Variants of a nanobody designed against Cryptosporidium Mediator subunit 31

The surface covered by this nanobody was largely helical, formed by a loop and helix near the target's amino terminus together with helices from the middle of its chain. The target was Mediator of RNA polymerase II transcription subunit 31 from Cryptosporidium. All structures and binding effects were computed rather than measured.

Target sequence: MLSEGESELLIEDENPIARFSLELEFVQCLSNPDYLQWLSKEGYFEDESFVNYLKYLLYWCEFPYVKYISYPHCIKMLRLLQIEDFRKNLSKEEVIQIIREQQTYQWIYSDIKKEHLKL

Starting nanobody sequence: EVQLVESGGGLVQAGGSLRLSCAASGFTSPPNFMDWYRQAPGKQRVVVASIAIGGNTWYSNSVKGRFTISRDNAKNTVYLQMNSLKPEDTAVYYCAALVVDPEDHRPEAYWGQGTQVTVSS

Here is the predicted structure of the unmutated complex.
Amino acid sequence: MLSEGESELLIEDENPIARFSLELEFVQCLSNPDYLQWLSKEGYFEDESFVNYLKYLLYWCEFPYVKYISYPHCIKMLRLLQIEDFRKNLSKEEVIQIIREQQTYQWIYSDIKKEHLKL
Amino acid sequence: EVQLVESGGGLVQAGGSLRLSCAASGFTSPPNFMDWYRQAPGKQRVVVASIAIGGNTWYSNSVKGRFTISRDNAKNTVYLQMNSLKPEDTAVYYCAALVVDPEDHRPEAYWGQGTQVTVSS
């Protein structure tokens, strides 16, 4: 609903609950570096409304909403996406590759992180 | 018992302004977010503005720059300032709130009864 591409799917009269679920799903997708790259290539980070939407979603970083997060790296990504230079750099393949490697490295070295990646 | 009561709707000429209010009662803590939806005749209800806990706001493209959502936490009231109104803004406007249950973390939604806004050309 709030994301232009995803909010146009058949969301009915329970829109606050449906929106809550869609926002959670979207925020967690930000952990996926291929998705970040796609958003950059499609021009979403140049859209002022989309950037404001990312700011609006910062409430997911706070208790108790953060307890719903299964992919904790998405919280870090959401905070970084508030920085214009970070958004601009996501068009660069080398930046995307660094993010992929950081996520892999962090996952390998933390069993606690494995529990947060389960659904 | 949680209740949301909208007020401030009415008839206004195009280019005019209205301020909607949504008085909330029965919450034990502030809602996760509060929204304004609208439902035009023959159309589905859609969100036009939202204010999250912490104060950040979001607007649909159709109202951005013309509408302003705000919250007074001391009064448990959410407002929608509607400026530069157009006939296409004619709709029933609903206040909604999402609350997360503190024990089981289940989201619950609450709706007001709606207030009619009619913008004549």

Residues were numbered sequentially along each chain, without an antibody numbering scheme. All replacements were in the nanobody, whose binding loops are CDR1, CDR2 and CDR3. Each mutant was made from, and compared with, the best design so far, and its replacements were kept only where stated.

The sequence containing leucine in place of Phe33 in CDR1 and arginine in place of Asn56 in CDR2 was predicted to bind more loosely than the start. Neither design could be placed reliably on the target, so contacts offered no explanation.

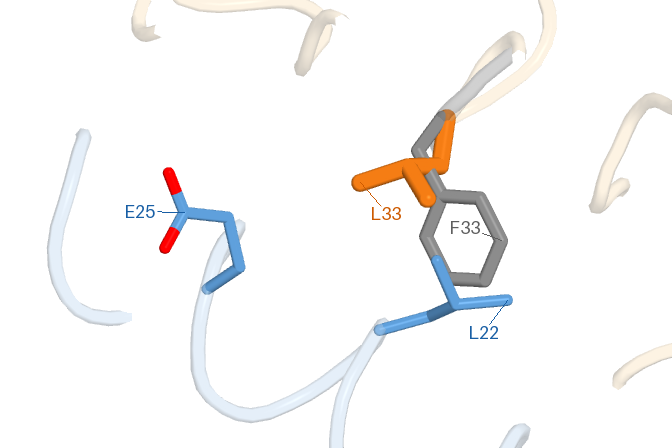
Leucine (orange) in place of Phe33 (gray) is shown with target Leu22 and Glu25 (blue), the old binder laid onto the new pose. Each close-up shows one of several predicted models, with close polar atoms joined by dashes; only those that persist from model to model count as bonds in the text.

With isoleucine in place of Phe33 and tyrosine in place of Trp58 in CDR2, predicted affinity improved, and both replacements were carried forward. The nanobody now took a defined position, with Ile33 against target Tyr56 and Tyr59, and Tyr58 against target Tyr53 and Tyr56. Smaller side chains may have fitted better among these rings, although neither replacement could be credited alone.

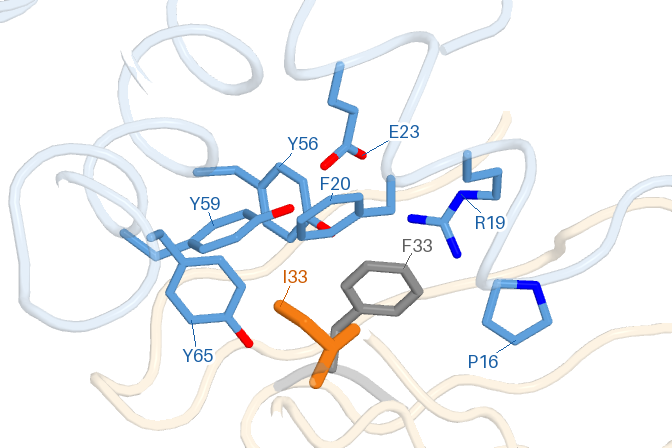
Isoleucine in place of Phe33 is shown with target residues including Tyr56 and Tyr59.

Isoleucine in place of Asn32 in CDR1, with valine in place of Ala52 in CDR2, was strongly unfavorable for modelled binding. Asn32 had rested on target Tyr65 and Ala52 on target Tyr59, whereas the mutant had no reliable placement. Both new side chains branch near the backbone, and either may have crowded its neighboring ring.

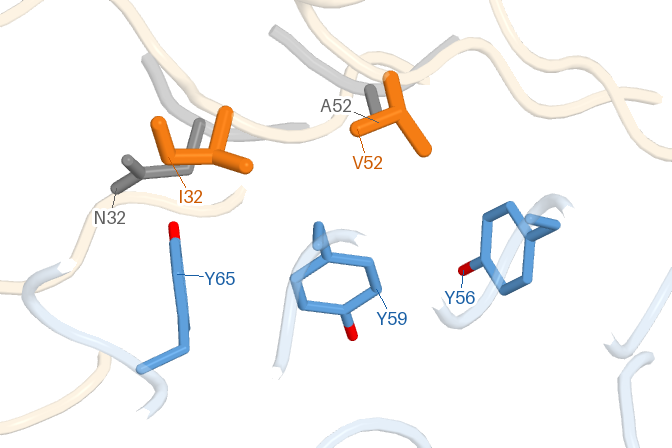
Isoleucine and valine in place of Asn32 and Ala52 are shown with target Tyr56, Tyr59 and Tyr65.

When the binder carried tyrosine in place of Ile33 and leucine in place of Arg106 in CDR3, its predicted affinity fell sharply. Ile33 had lain against target Tyr56 and Tyr59, while Arg106 had only grazed target Tyr68. The mutant's position was uncertain. A bulky ring at the more engaged position 33 seemed the likelier cause, but was not tested alone.

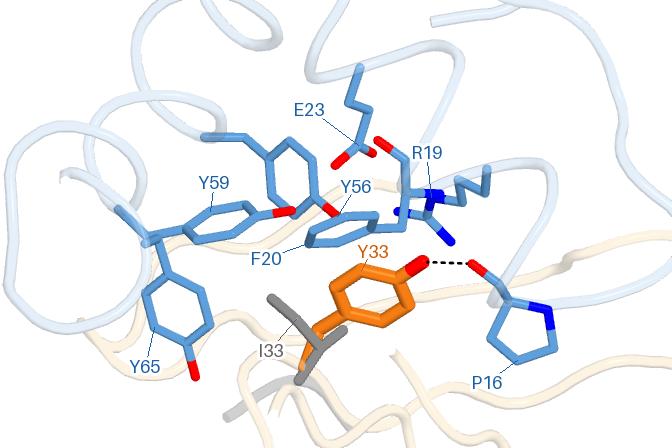
Tyrosine in place of Ile33 is shown with target residues including Tyr56 and Tyr59.

The binder bearing tryptophan in place of Asp35 in CDR1 was predicted to engage the target far less tightly. Asp35 had formed a salt bridge with target Arg19, and no dependable complex emerged without it. Tryptophan cannot balance arginine's positive charge and was probably also too large for the site.

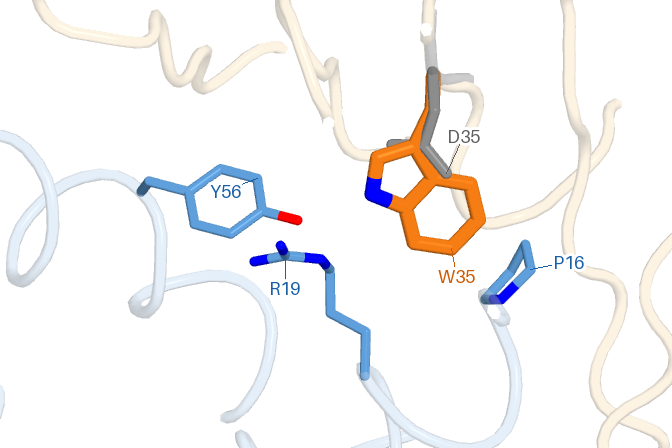
Tryptophan in place of Asp35 is shown with target Pro16, Arg19 and Tyr56.

The sequence containing isoleucine in place of both Thr57 in CDR2 and Leu98 in CDR3 was expected to bind more loosely. Position 57 remained peripheral, brushing target Tyr56 but no longer target Asn52, and Ile98 kept leucine's contacts with target Pro16 and Phe20. Elsewhere, Asn56 stopped packing against target Lys55, and Val100 against target Tyr65, suggesting a shift in how the loops sat.

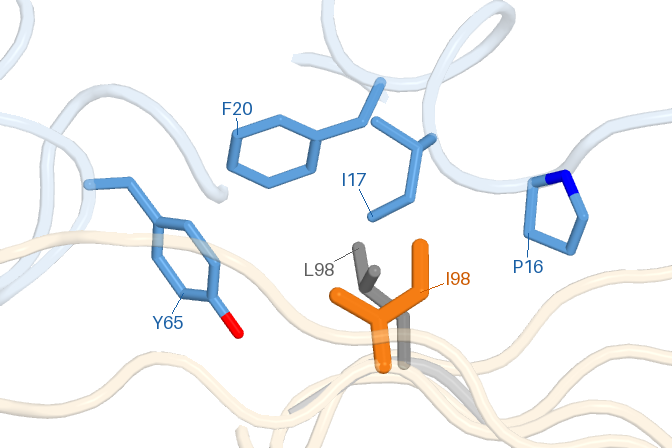
Isoleucine in place of Leu98 is shown with target Pro16, Ile17, Phe20 and Tyr65.

With aspartate in place of Ala109 in CDR3, computed affinity declined steeply. Alanine's methyl group had nestled against target Pro16 and Ile17, and the mutant could not be positioned with confidence. These nonpolar side chains probably offered a carboxylate nothing in exchange for the water it would shed.

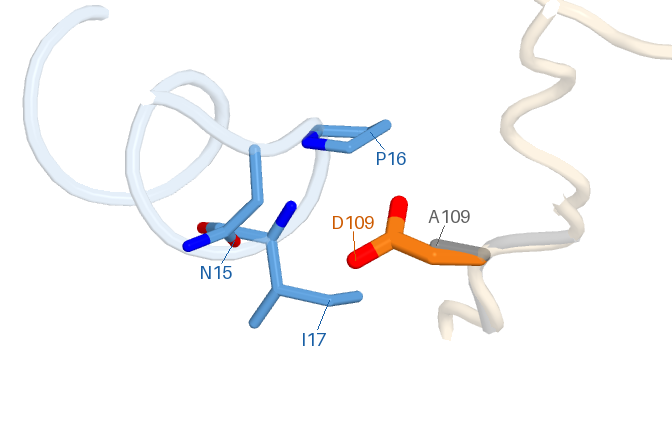
Aspartate in place of Ala109, laid onto the earlier design's pose, is shown with target Asn15, Pro16 and Ile17.

Methionine in place of Ser50 and tyrosine in place of Asn56, both in CDR2, were together about neutral for predicted binding. Met50 exchanged serine's hydrogen bond to target Arg19 for packing and still touched target Tyr56. The new tyrosine gave up asparagine's packing and backbone hydrogen bond with target Lys55, but lay against target Tyr56, Leu58 and Tyr59 and hydrogen-bonded to target Glu62. Elsewhere, Ile53 reached target Tyr65 and Asn61 bonded to target Ser49, while Arg45 and Val47 lost hydrogen bonds to target Glu14. Gains and losses apparently cancelled, and the pair was not kept.

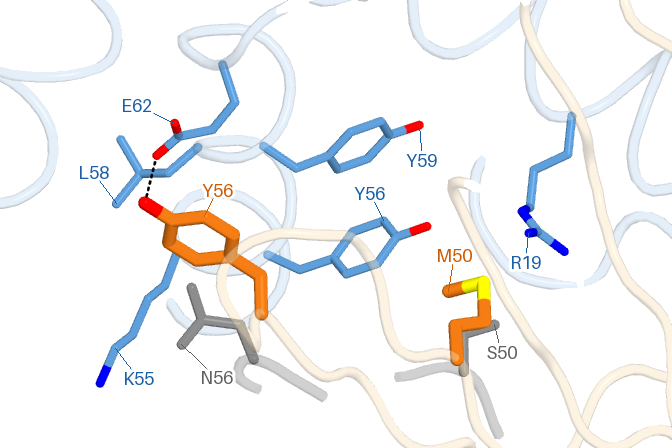
Methionine and tyrosine in place of Ser50 and Asn56 are shown with target residues including Arg19, Lys55 and Glu62.

When the binder carried valine in place of Asn56, its modelled affinity dropped greatly. Asn56 had leaned on target Lys55 and hydrogen-bonded to its backbone, and the mutant lacked a well-defined pose. Unlike asparagine or tyrosine, valine has no side-chain group for hydrogen bonding, which may explain the loss.

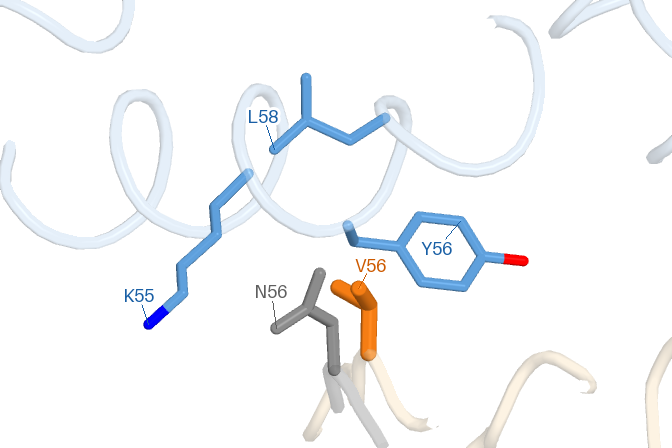
Valine in place of Asn56 is shown with target Lys55, Tyr56 and Leu58.

The binder bearing methionine in place of Pro107 and valine in place of Ala109, both in CDR3, was predicted to hold the target much less tightly. Pro107 had covered target Ile17 and Phe20, and Ala109 target Pro16 and Ile17. No trustworthy placement remained. Both replacements were nonpolar, so added bulk or the loss of proline's rigidity was a plausible cause.

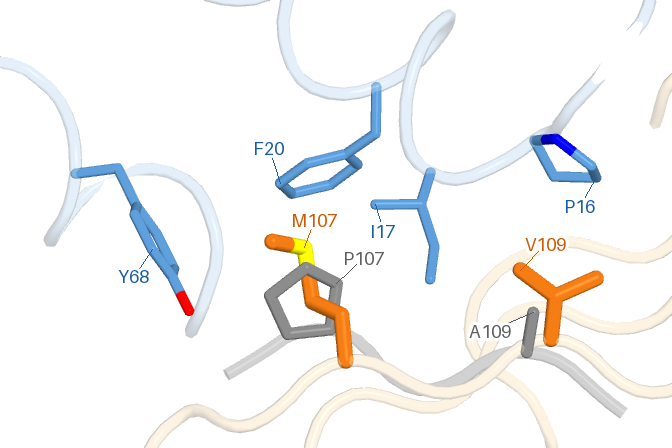
Methionine and valine in place of Pro107 and Ala109 are shown with target Pro16, Ile17, Phe20 and Tyr68.

The sequence containing aspartate in place of Tyr58 and isoleucine in place of Val100 in CDR3 was computed to bind far more loosely. Tyr58 had met target Tyr53 and Tyr56, and Val100 target Pro64, Tyr65 and Tyr68, but the mutant's contacts could not be assigned. Trading a packed ring for a short, charged group was the harsher change and the likelier cause.

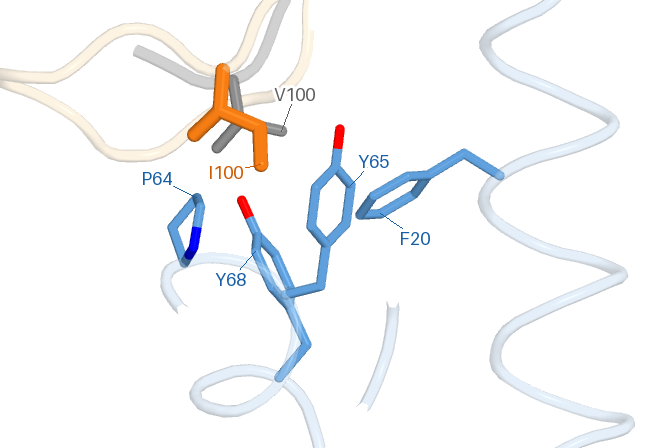
Isoleucine in place of Val100, laid onto the earlier design's pose, is shown with target Phe20, Pro64, Tyr65 and Tyr68.

With histidine in place of Ser50, predicted affinity showed a large decline. Serine had hydrogen-bonded to target Arg19 and touched target Tyr56, and the complex now became ill-defined. Because flexible methionine had been accommodated in a double mutant, the ring's rigid shape may have mattered more than size alone.

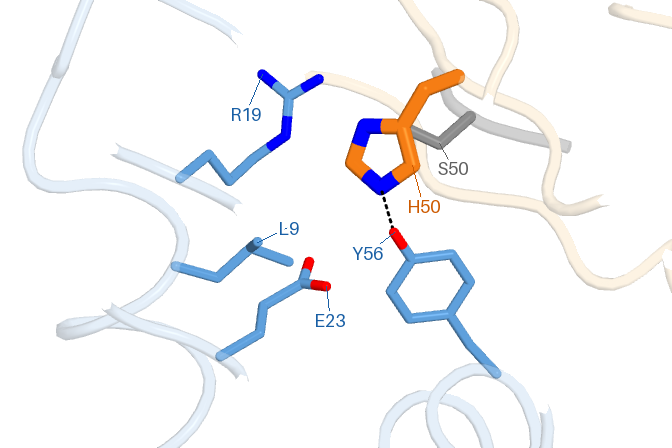
Histidine in place of Ser50 is shown with target Leu9, Arg19, Glu23 and Tyr56.

Leucine in place of Ile33, with isoleucine in place of Val100, was favorable for predicted binding, and both were kept. Leu33 retained the contacts with target Tyr56 and Tyr59. Ile100 stayed against target Pro64 and Tyr65 but exchanged Tyr68 for Phe20, and framework Gln44 gained contact with target Ile11. A closer nonpolar fit was plausible, though the replacements were not separated. The result also pointed to aspartate at position 58 as the problem in the earlier Ile100 mutant.

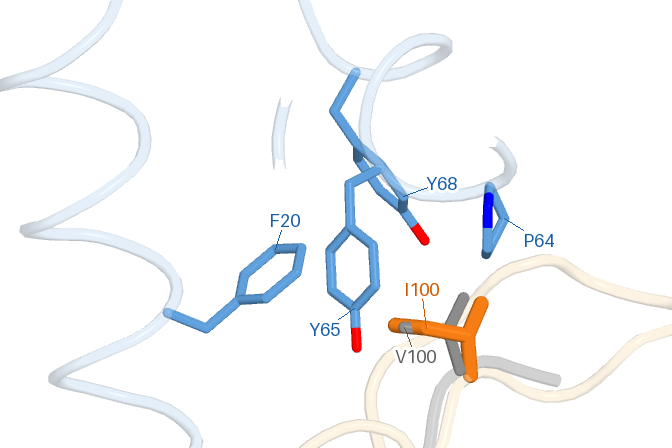
Isoleucine in place of Val100 is shown with target Phe20, Pro64, Tyr65 and Tyr68.

When the binder carried aspartate in place of Asn32 and proline in place of His105 in CDR3, its expected affinity fell sharply. Asp32 still rested on target Tyr65 and added hydrogen bonding to it. Pro105 kept the backbone hydrogen bond to target Tyr68 and added packing, while Gln44 parted from target Ile11. These contacts did not explain so large a decline.

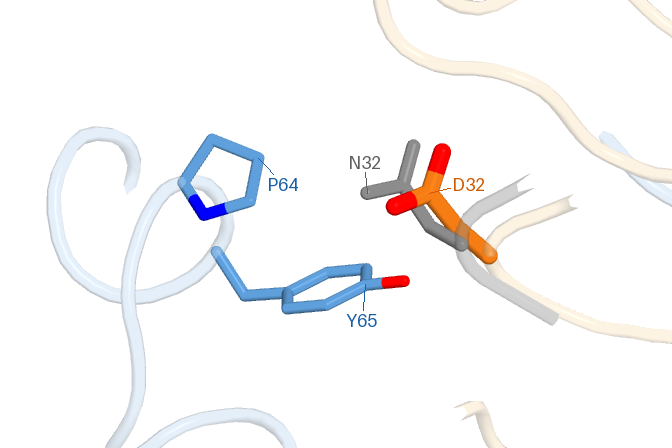
Aspartate in place of Asn32 is shown with target Pro64 and Tyr65.

The binder bearing aspartate in place of Asn32 and isoleucine in place of Leu33 was modelled as engaging the target less tightly. Asp32 again added a hydrogen bond to target Tyr65, while Ile33 touched target Tyr59 but not Tyr56. Either the reduced packing or the cost of bringing a charge into the interface could have been responsible.

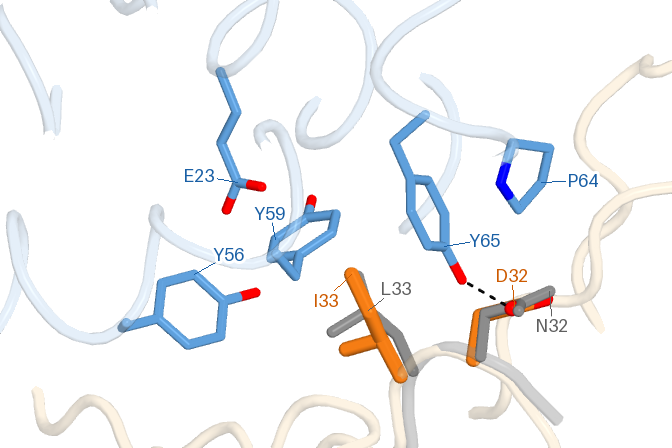
Aspartate and isoleucine in place of Asn32 and Leu33 are shown with target residues including Tyr56, Tyr59 and Tyr65.

The sequence containing valine in place of Leu33 and tryptophan in place of Ser50 was predicted to bind much more loosely. It found no convincing position on the target. Valine may have fallen short of target Tyr56 and Tyr59, which leucine had reached. Tryptophan, like histidine, put a rigid ring where serine had bonded to target Arg19, and may have obstructed that site.

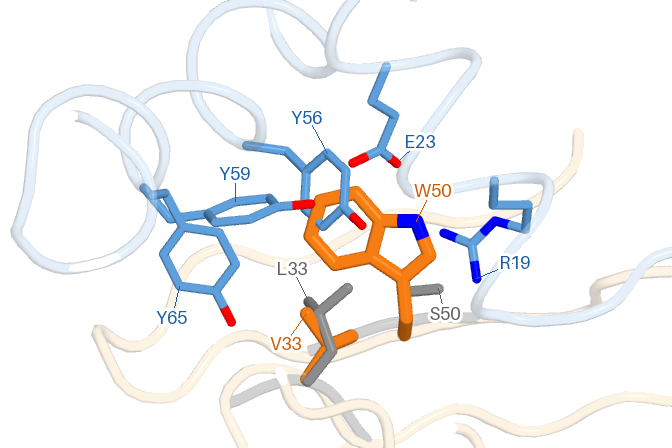
Valine and tryptophan in place of Leu33 and Ser50, laid onto the earlier design's pose, are shown with target residues including Arg19, Tyr56 and Tyr59.

With glutamate in place of Pro102 and proline in place of Ala109, both in CDR3, computed affinity declined. Glu102 reached target Phe63, whereas Pro102 had made no consistent contact, and Pro109 preserved the packing against target Pro16 and Ile17. Framework Val46 lost touch with target Glu14. The contacts gave no clear reason, although removing or adding a proline may have strained the loop.

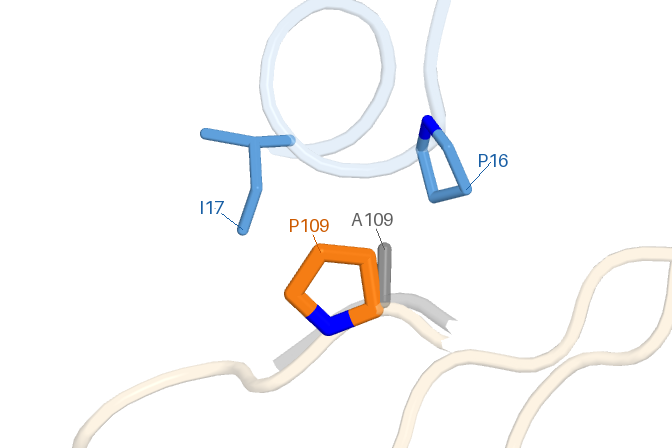
Proline in place of Ala109 is shown with target Pro16 and Ile17.

Proline in place of Ala52 in CDR2 was favorable for modelled binding and was kept. Alanine had touched only target Tyr59, whereas proline lay against target Tyr56 as well. Leu33 lost its own contact with target Tyr56, and Thr57 a backbone hydrogen bond to target Asn52. The compact ring may have outweighed these losses by fitting against the tyrosines and stiffening the loop.

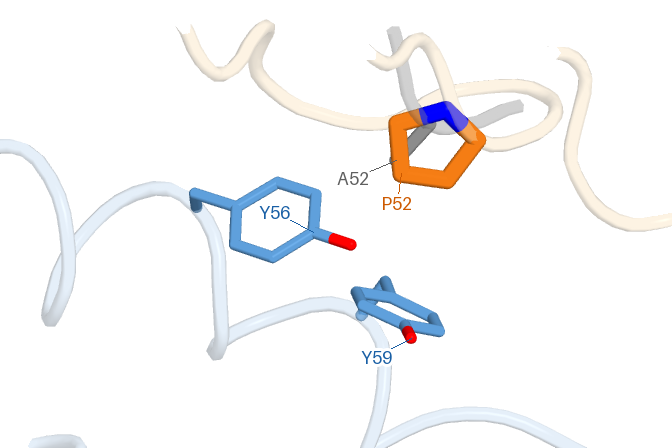
Proline in place of Ala52 is shown with target Tyr56 and Tyr59.

This mutant was the best design overall, with a confidently modelled interface and far better predicted binding than the start. It carried leucine in place of Phe33, proline in place of Ala52, tyrosine in place of Trp58 and isoleucine in place of Val100.

Final nanobody sequence: EVQLVESGGGLVQAGGSLRLSCAASGFTSPPNLMDWYRQAPGKQRVVVASIPIGGNTYYSNSVKGRFTISRDNAKNTVYLQMNSLKPEDTAVYYCAALVIDPEDHRPEAYWGQGTQVTVSS

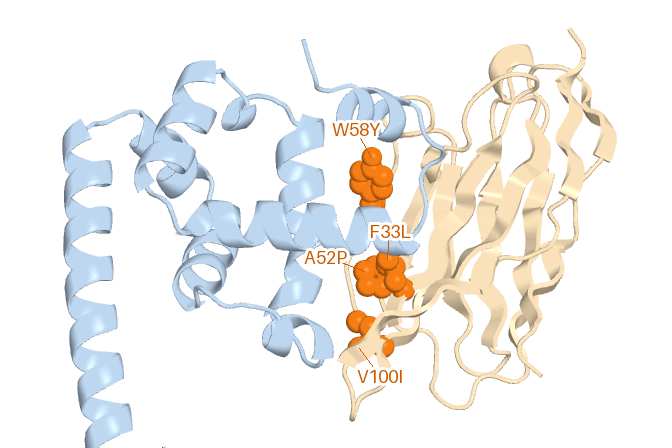
The whole final complex is shown with the target pale blue, the binder pale orange and the side chains that differ from the start as orange spheres.

Taken together, the predictions favored closely fitting side chains against target Tyr53, Tyr56 and Tyr59: leucine at binder position 33, proline at 52 and tyrosine at 58, of which only the proline was tested alone. Target Pro16, Ile17, Phe20, Pro64 and Tyr65 were best matched by the binder's nonpolar Leu98, Ile100, Pro107 and small Ala109. The preferred polar partners were acidic Asp35 and small Ser50 for target Arg19, and a hydrogen-bonding side chain at binder position 56. Framework Tyr37, Gln44 through Val47 and Trp111 covered the target's amino-terminal stretch, but were never varied.

The predictions argued most directly against tryptophan at binder position 35, histidine at 50, valine at 56 and aspartate at 109. Paired replacements also cautioned, less conclusively, against aromatic rings at 33, negative charge at 32 or 58, and adding or removing prolines in CDR3.